# A helical minibinder against a fungal ricin B lectin domain

The starting design is a 93-residue minibinder that lays two helices across the strands and loops of its target, a ricin B lectin domain-containing protein from Rickenella mellea. Structures and outcomes here are all computed, with nothing measured in a laboratory.

Target: MMIPQQPHITGELVPTARYRIQNVRWPLSYLELPDPNDGSEVISALDQNKKTQFWNVLDLGHGKHSIMNQGSAKYANSGPRGKDGSPIVGSSNVQELKITECSVKGTYTIGPTDGTLFWGLPDERVGAQLQLDAIPTERNLWLFIRVD

Starting design: NLNLDKYTANQASDFFLKMFEYVKKKLGTKSGLSYAKFHGKAKADFLKAADKSEDGETVSGKDFLAILLKQADKIIKDEDPELYKVVLDFIAQ

Structure prediction before any mutation:
Amino acid sequence: MMIPQQPHITGELVPTARYRIQNVRWPLSYLELPDPNDGSEVISALDQNKKTQFWNVLDLGHGKHSIMNQGSAKYANSGPRGKDGSPIVGSSNVQELKITECSVKGTYTIGPTDGTLFWGLPDERVGAQLQLDAIPTERNLWLFIRVD
Amino acid sequence: NLNLDKYTANQASDFFLKMFEYVKKKLGTKSGLSYAKFHGKAKADFLKAADKSEDGETVSGKDFLAILLKQADKIIKDEDPELYKVVLDFIAQ
């Protein structure tokens, strides 16, 4: 017996909720934080419907959010001096993140609040490291799928 | 609002998400980072307690209350007393 997936979110704001976060370019790629230790890398994984792939997102207002992994209670964080290629890691320290809907309805960029760098995957491999990219393409677009 | 005999990780997540929306209703957005810090610490304690539980997955409502009060006192009572009051109000409802 299979539980049907929720449709992905659309609209200007991503509401406070629990989500799976799926890549648009590579639809089999979902974000996971498998290792609970501070500094461990956020990676791509196949959908396994497990708590390390669920993310608590708080809508902090003004397009800003925090994103915490359900499995470890660690925040997704690219560090204070993030640049092109910097990894996103799990951290006890919260980072405010800008989440913005793009021209294709229901697709979003995610990144630090200055708006110049974007979460992306370098390729479709399982275990590919989530990183900051300076030039956004379809690999930097994300779907938010509610977890009930 | 803290009304179940026991909580799974998802049910605890729902509680924290509902509580945050209540905080925004009462205080607007000014306490978001303070709340996020409290949320992270309380959820981490929840996960440790669930791991040690008999079924390895749930925490009793009594233990969840203790976790919430401990972390509220530790993280927010002195640093953001307005948030502290609203968090305790939500828990008591």

On the binder's first helix, Asn10, Ser13 and Asp14 surround target Arg18, while Leu17 and Phe20 rest on the target's Thr16–Arg18 and Leu58–Leu60 stretches. Binder Glu21 hydrogen-bonds to target Thr16, and binder Lys24 forms a salt bridge with target Asp59. The second helix runs from Thr29, against target Leu60, to Leu47, against target Ser72.

Each candidate makes replacements in the running best, initially this design, and is compared with it.

## 1. Phe20 to Asn and Ala44 to Met

This pair is predicted to impair binding severely. In the first helix, Phe20 covers target Leu58, Asp59 and Leu60. Asn keeps only Leu58 of these, adding a hydrogen bond to target Thr16, while Met44 in the second helix reaches target Lys74. Binder Ser13 and Lys24 also lose hydrogen bonds. A small amide is probably poor cover for two leucines, though either replacement could contribute.

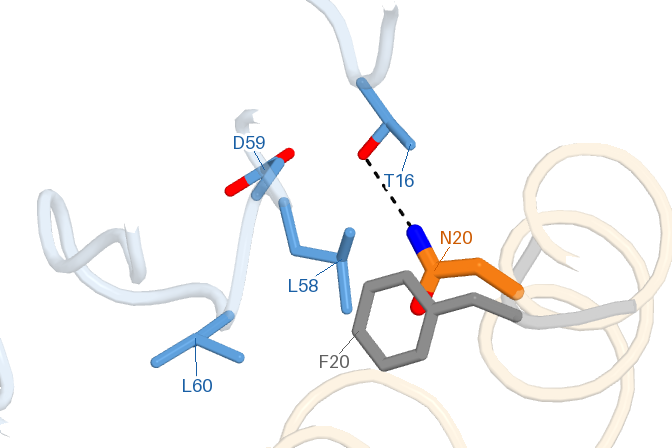
Phe20 to Asn beside target Thr16, Leu58, Asp59 and Leu60, with the old side chain gray, the new one orange and target residues blue. Each close-up shows one of several predicted models, with close polar atoms joined by dashes; only those that persist from model to model count as bonds in the text.

## 2. Glu21 to Thr and Leu33 to Asn

The candidate is far less likely to bind, by the model. Glu21 had bonded to target Thr16, and Leu33 had rested on target Val94 and Glu96. Shortening one and making the other polar may loosen both helices, but the candidate has no reliable placement from which to read new contacts.

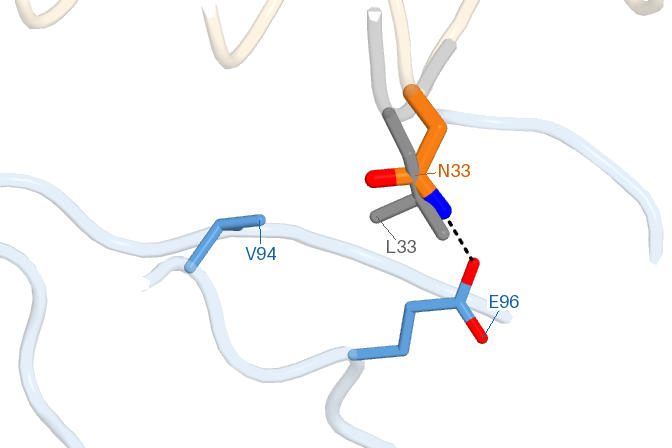
Leu33 to Asn, with target Val94 and Glu96.

## 3. Thr29 to Met

The modelled interaction gets weaker. Thr29 touches target Leu60 and Gly61, whereas Met touches only Gly61. Binder Phe20 also slips off Leu60, and Glu21 packs less against target Thr16. Although Met is more hydrophobic, it appears to leave Leu60 less well covered.

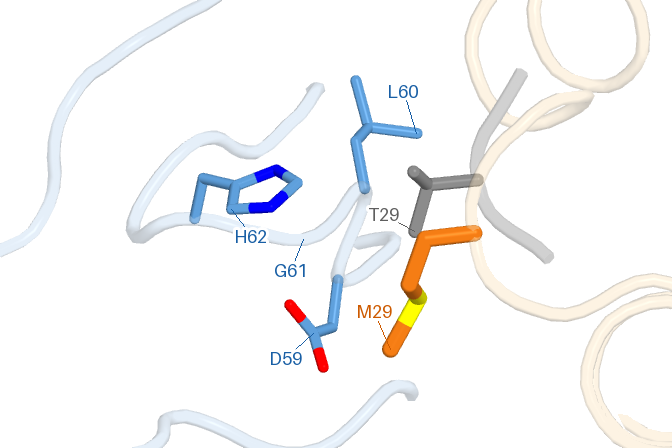
Thr29 to Met, with target Asp59, Leu60, Gly61 and His62.

## 4. Phe20 to Ile and Ala44 to Lys

These replacements are predicted to weaken binding sharply, and no dependable bound arrangement emerges. Ile is hydrophobic but may lack the breadth to span target Leu58 to Leu60 as Phe does. Lys adds length and charge where Ala44 only grazed target Ala73. As in the first candidate, the two positions' effects cannot be separated.

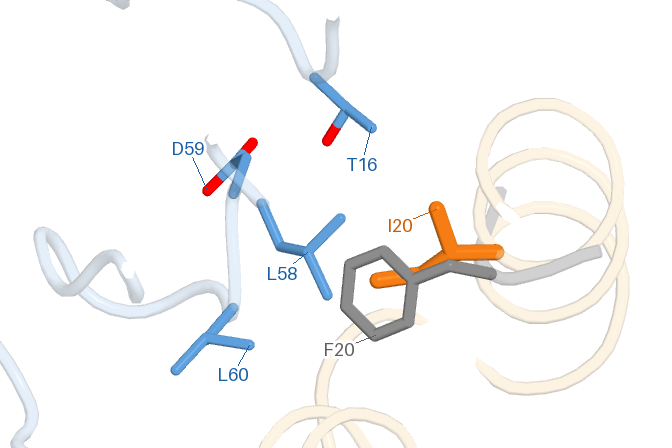
Phe20 to Ile, with target Thr16, Leu58, Asp59 and Leu60.

## 5. Thr29 to Tyr and Lys37 to Arg

Together these are predicted to improve binding. Tyr29 keeps the contacts with target Leu60 and Gly61, and also packs against and hydrogen-bonds to target Asp59, although binder Lys24 loses its bond to that residue's backbone. Arg37, in the second helix, stays marginal, brushing target Val94 as well as Tyr75. The tyrosine makes the more visible change, but this pair cannot assign credit. Both replacements enter the running best.

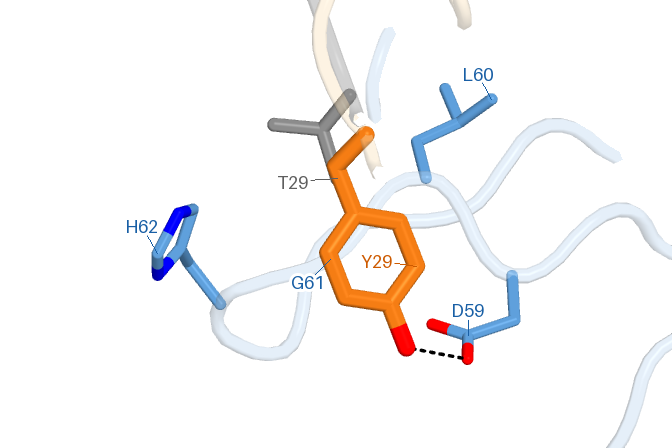
Thr29 to Tyr, with target Asp59, Leu60, Gly61 and His62.

## 6. Leu47 to Tyr

By the model, binding becomes less likely. Leu47 touches just target Ser72, while Tyr spreads along the target loop from Gln70 to Ala73 and hydrogen-bonds to the Gln70 backbone. The added contacts do not explain the loss, and Leu stays.

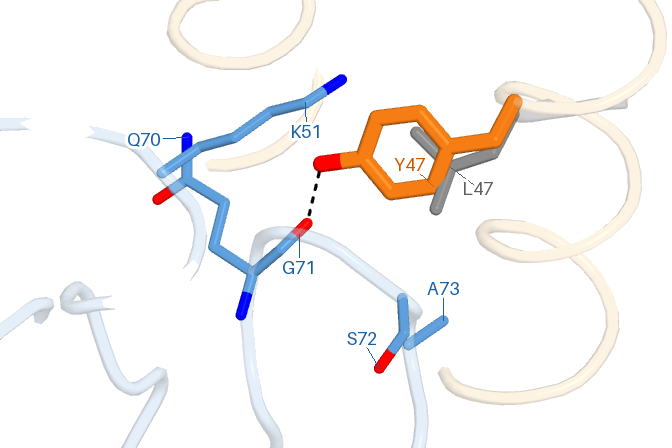
Leu47 to Tyr, with target Lys51 and the Gln70–Ala73 loop.

## 7. Ala9 to Met and Leu47 to Phe

The modelled interaction gets much weaker. Met9, in the first helix, merely skims target Lys51 and Gln70, adding little over Ala. Phe47 trades contact with target Ser72 for Gly71. Taken with the tyrosine result, this suggests that a ring suits position 47 poorly, though Met9 may share responsibility.

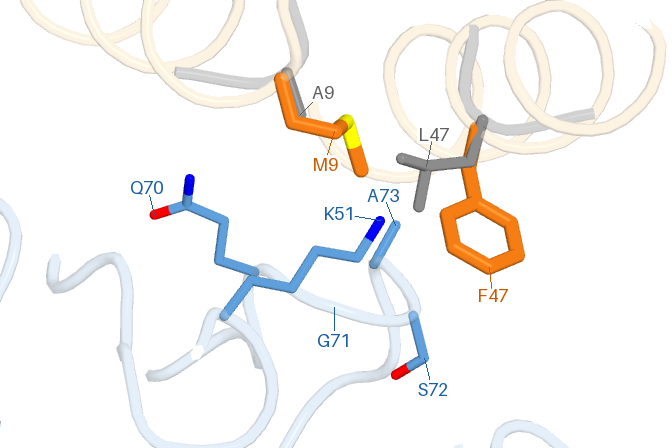
Leu47 to Phe and Ala9 to Met, with target Lys51 and the Gln70–Ala73 loop.

## 8. Gly32 to Leu and Arg37 to Lys

A large loss of binding is predicted. Leu32 presses on target Leu60, which Gly scarcely reached, and Lys37 settles against target Val94. Meanwhile the first helix gains a hydrogen bond from Asn10 to target Arg18 but loses those from Ser13 to target Arg18 and Asn56 and from Glu21 to target Thr16. Bulk at position 32 may shift the binder, but the return to Lys37 could matter too.

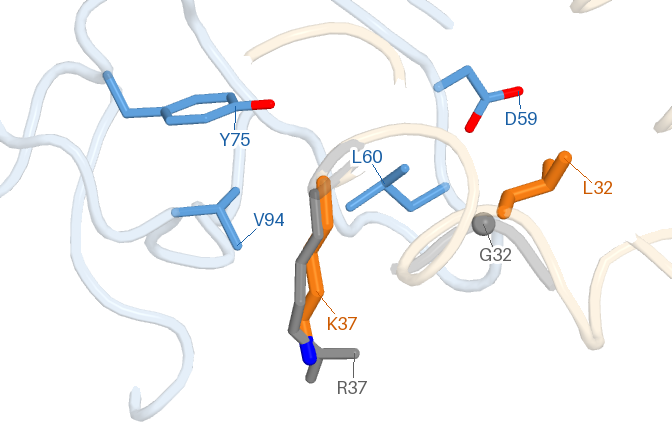
Arg37 to Lys and Gly32 to Leu, with target Asp59, Leu60, Tyr75 and Val94.

## 9. Lys43 to Phe

This second-helix replacement is predicted to strengthen binding. In the running best, Lys43 lies against target Met68 and Ala73. Phe keeps both contacts and adds packing on target Gln70. An uncharged ring plausibly suits this largely nonpolar patch better than a flexible, charged chain. Phe43 is carried forward.

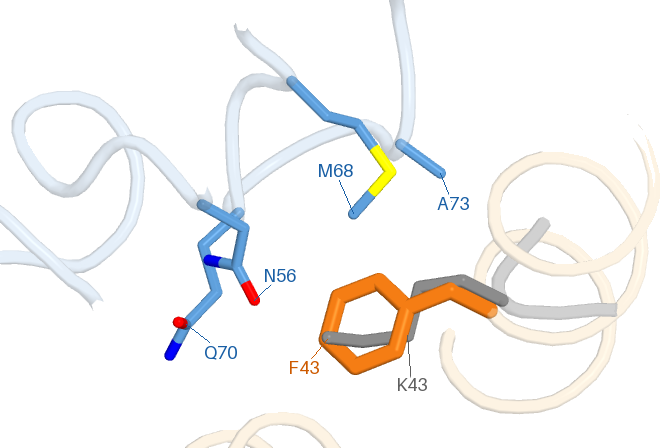
Lys43 to Phe, with target Asn56, Met68, Gln70 and Ala73.

## 10. Phe43 to His

Here the modelled interaction weakens. His touches the same three target residues and adds a hydrogen bond to the Gln70 backbone, while binder His39 gains contact with target Asn56. Since both Lys and His fare worse than Phe, hydrophobicity seems to count for more here than an extra polar bond.

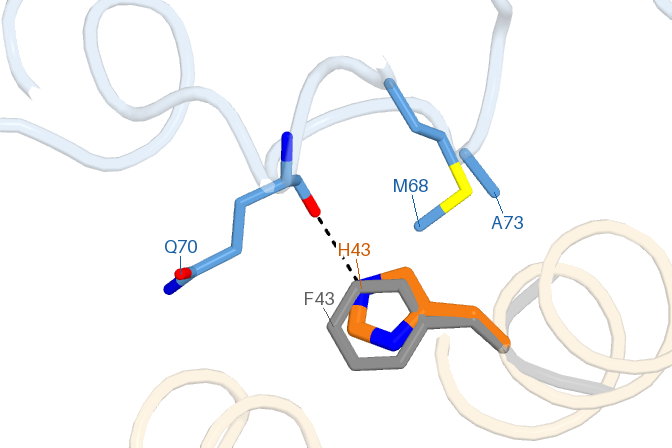
Phe43 to His, with target Met68, Gln70 and Ala73.

## 11. Leu17 to Pro and Lys24 to Glu

The model makes this candidate much less likely to bind. Pro gives up Leu17's packing on target Thr16, Ala17 and Arg18, and, lacking a backbone NH, tends to distort a helix. Glu24 turns the salt bridge with target Asp59 into a meeting of negative charges. Binder Ser13 also loses its hold on target Arg18. Either replacement could be damaging.

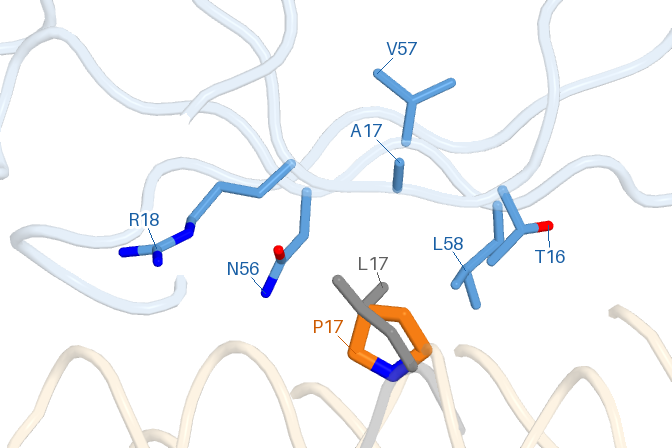
Leu17 to Pro, with target Thr16 to Arg18 and Asn56 to Leu58.

## 12. Ser13 to Lys and Leu47 to Asn

Binding is predicted to be greatly impaired. In the running best, Ser13 hydrogen-bonds to target Arg18, Asn56 and Gln70. Lys forfeits all three bonds and brings a positive charge beside Arg18, and binder Asn10's contacts are disturbed. Asn47 exchanges packing on target Ser72 for a bond to the Gln70 backbone. Repulsion is a likely contributor, though it is not tested alone.

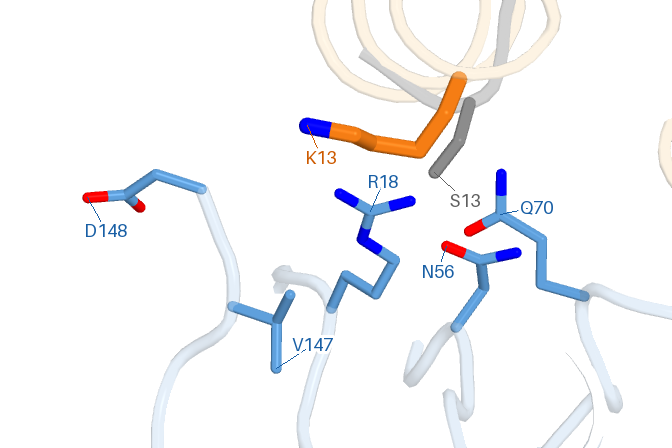
Ser13 to Lys, with target Arg18, Asn56, Gln70, Val147 and Asp148.

## 13. Ser13 to Asn and Gly32 to Lys

The pair is predicted to weaken binding. Asn13 keeps the hydrogen bond to target Asn56 but lets go of Arg18, and binder Leu17 shifts from target Thr16 toward Asn56. Lys32 gains packing on target Leu60 and a salt bridge with target Glu96, without rescuing the candidate. One or both positions may have little room for a larger side chain.

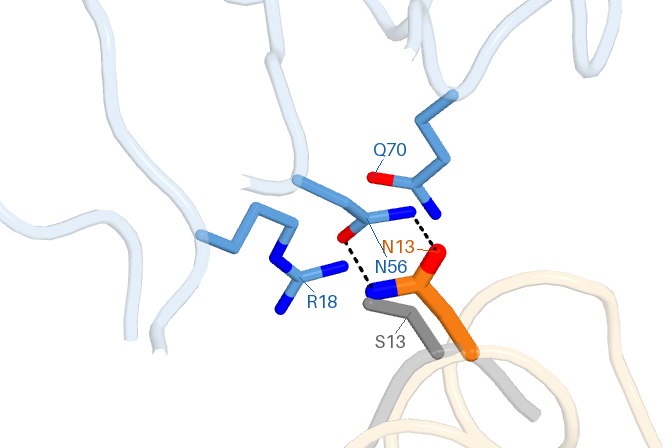
Ser13 to Asn, with target Arg18, Asn56 and Gln70.

## 14. Tyr29 to Thr

Predicted binding is essentially unchanged. Thr loses the contacts with target Asp59 but still touches Leu60 and Gly61, and binder Lys24 regains its bond to the Asp59 backbone, perhaps compensating. Tyrosine therefore looks dispensable once Arg37 and Phe43 are present, which cautions against crediting it alone for the fifth candidate's gain. The running best keeps Tyr29.

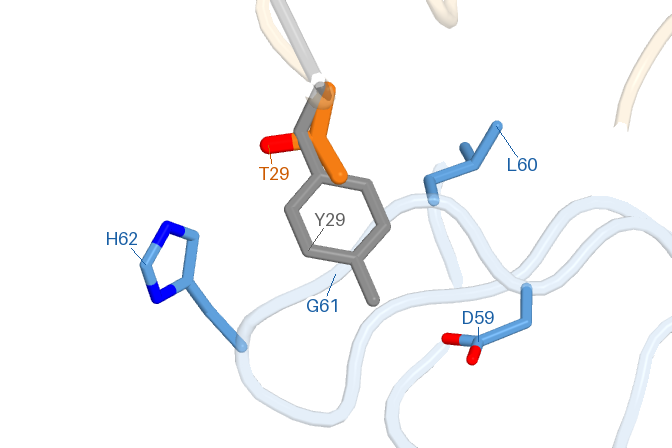
Tyr29 to Thr, with target Asp59, Leu60, Gly61 and His62.

## 15. Ala9 to Gln and Ser13 to Ala

The modelled interaction stays about as strong. Ala13 loses serine's hydrogen bonds and simply rests on target Gln70. Gln9 packs against target Lys51 and Gln70 and hydrogen-bonds to the latter. Either Gln9 offsets a loss, or smallness matters more than the hydroxyl at position 13. Neither replacement is kept.

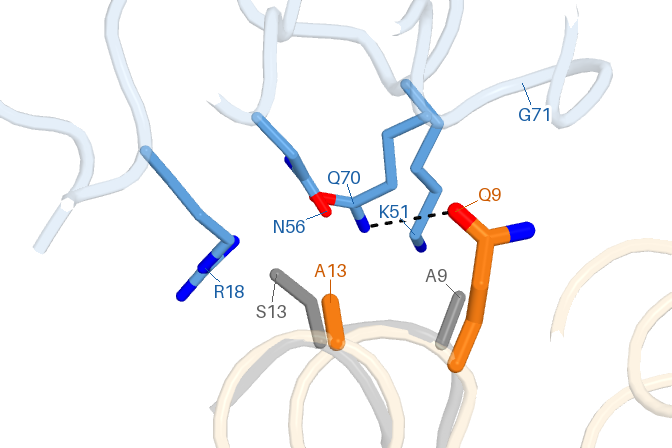
Ser13 to Ala and Ala9 to Gln, with target Arg18, Lys51, Asn56, Gln70 and Gly71.

## What the target wants

The best design overall is the ninth candidate, which carries Tyr29, Arg37 and Phe43. It is predicted to bind far better than the starting design, with a confidently modelled interface.

Final design: NLNLDKYTANQASDFFLKMFEYVKKKLGYKSGLSYARFHGKAFADFLKAADKSEDGETVSGKDFLAILLKQADKIIKDEDPELYKVVLDFIAQ

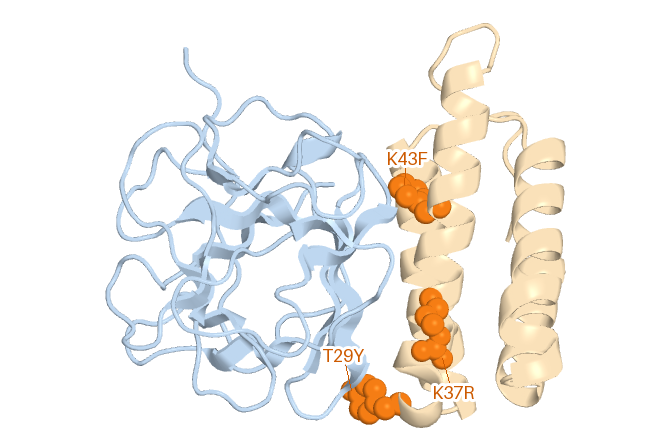
The final complex, with the target pale blue, the binder pale orange and side chains that differ from the start as orange spheres.

Along the first helix, the predictions favor a small residue at position 13, with Asn10 and Asp14 engaging target Arg18. They favor keeping hydrophobic Leu17 and Phe20 on the target's strands, Glu21 by target Thr16, and positive Lys24 opposite target Asp59. These preferences rest on paired replacements or on contacts alone, so individual contributions remain uncertain.

On the second helix, the clearest preference is for a hydrophobic ring, Phe43, over target Met68 and Ala73. Position 29 accepts Tyr or Thr, both of which cover target Leu60. The best design also keeps Gly32, Leu33 against target Val94, Arg37, Ala44 and Leu47, with the backbone at positions 36 and 40 hydrogen-bonding to target Tyr75.

The predictions argue against Met29, His43 and Tyr47 and, less directly, against bulk at positions 13 and 32, proline in the first helix, and like charges beside target Arg18 or Asp59. Added contacts alone are a poor guide on this surface, since several candidates gain hydrogen bonds yet lose predicted binding.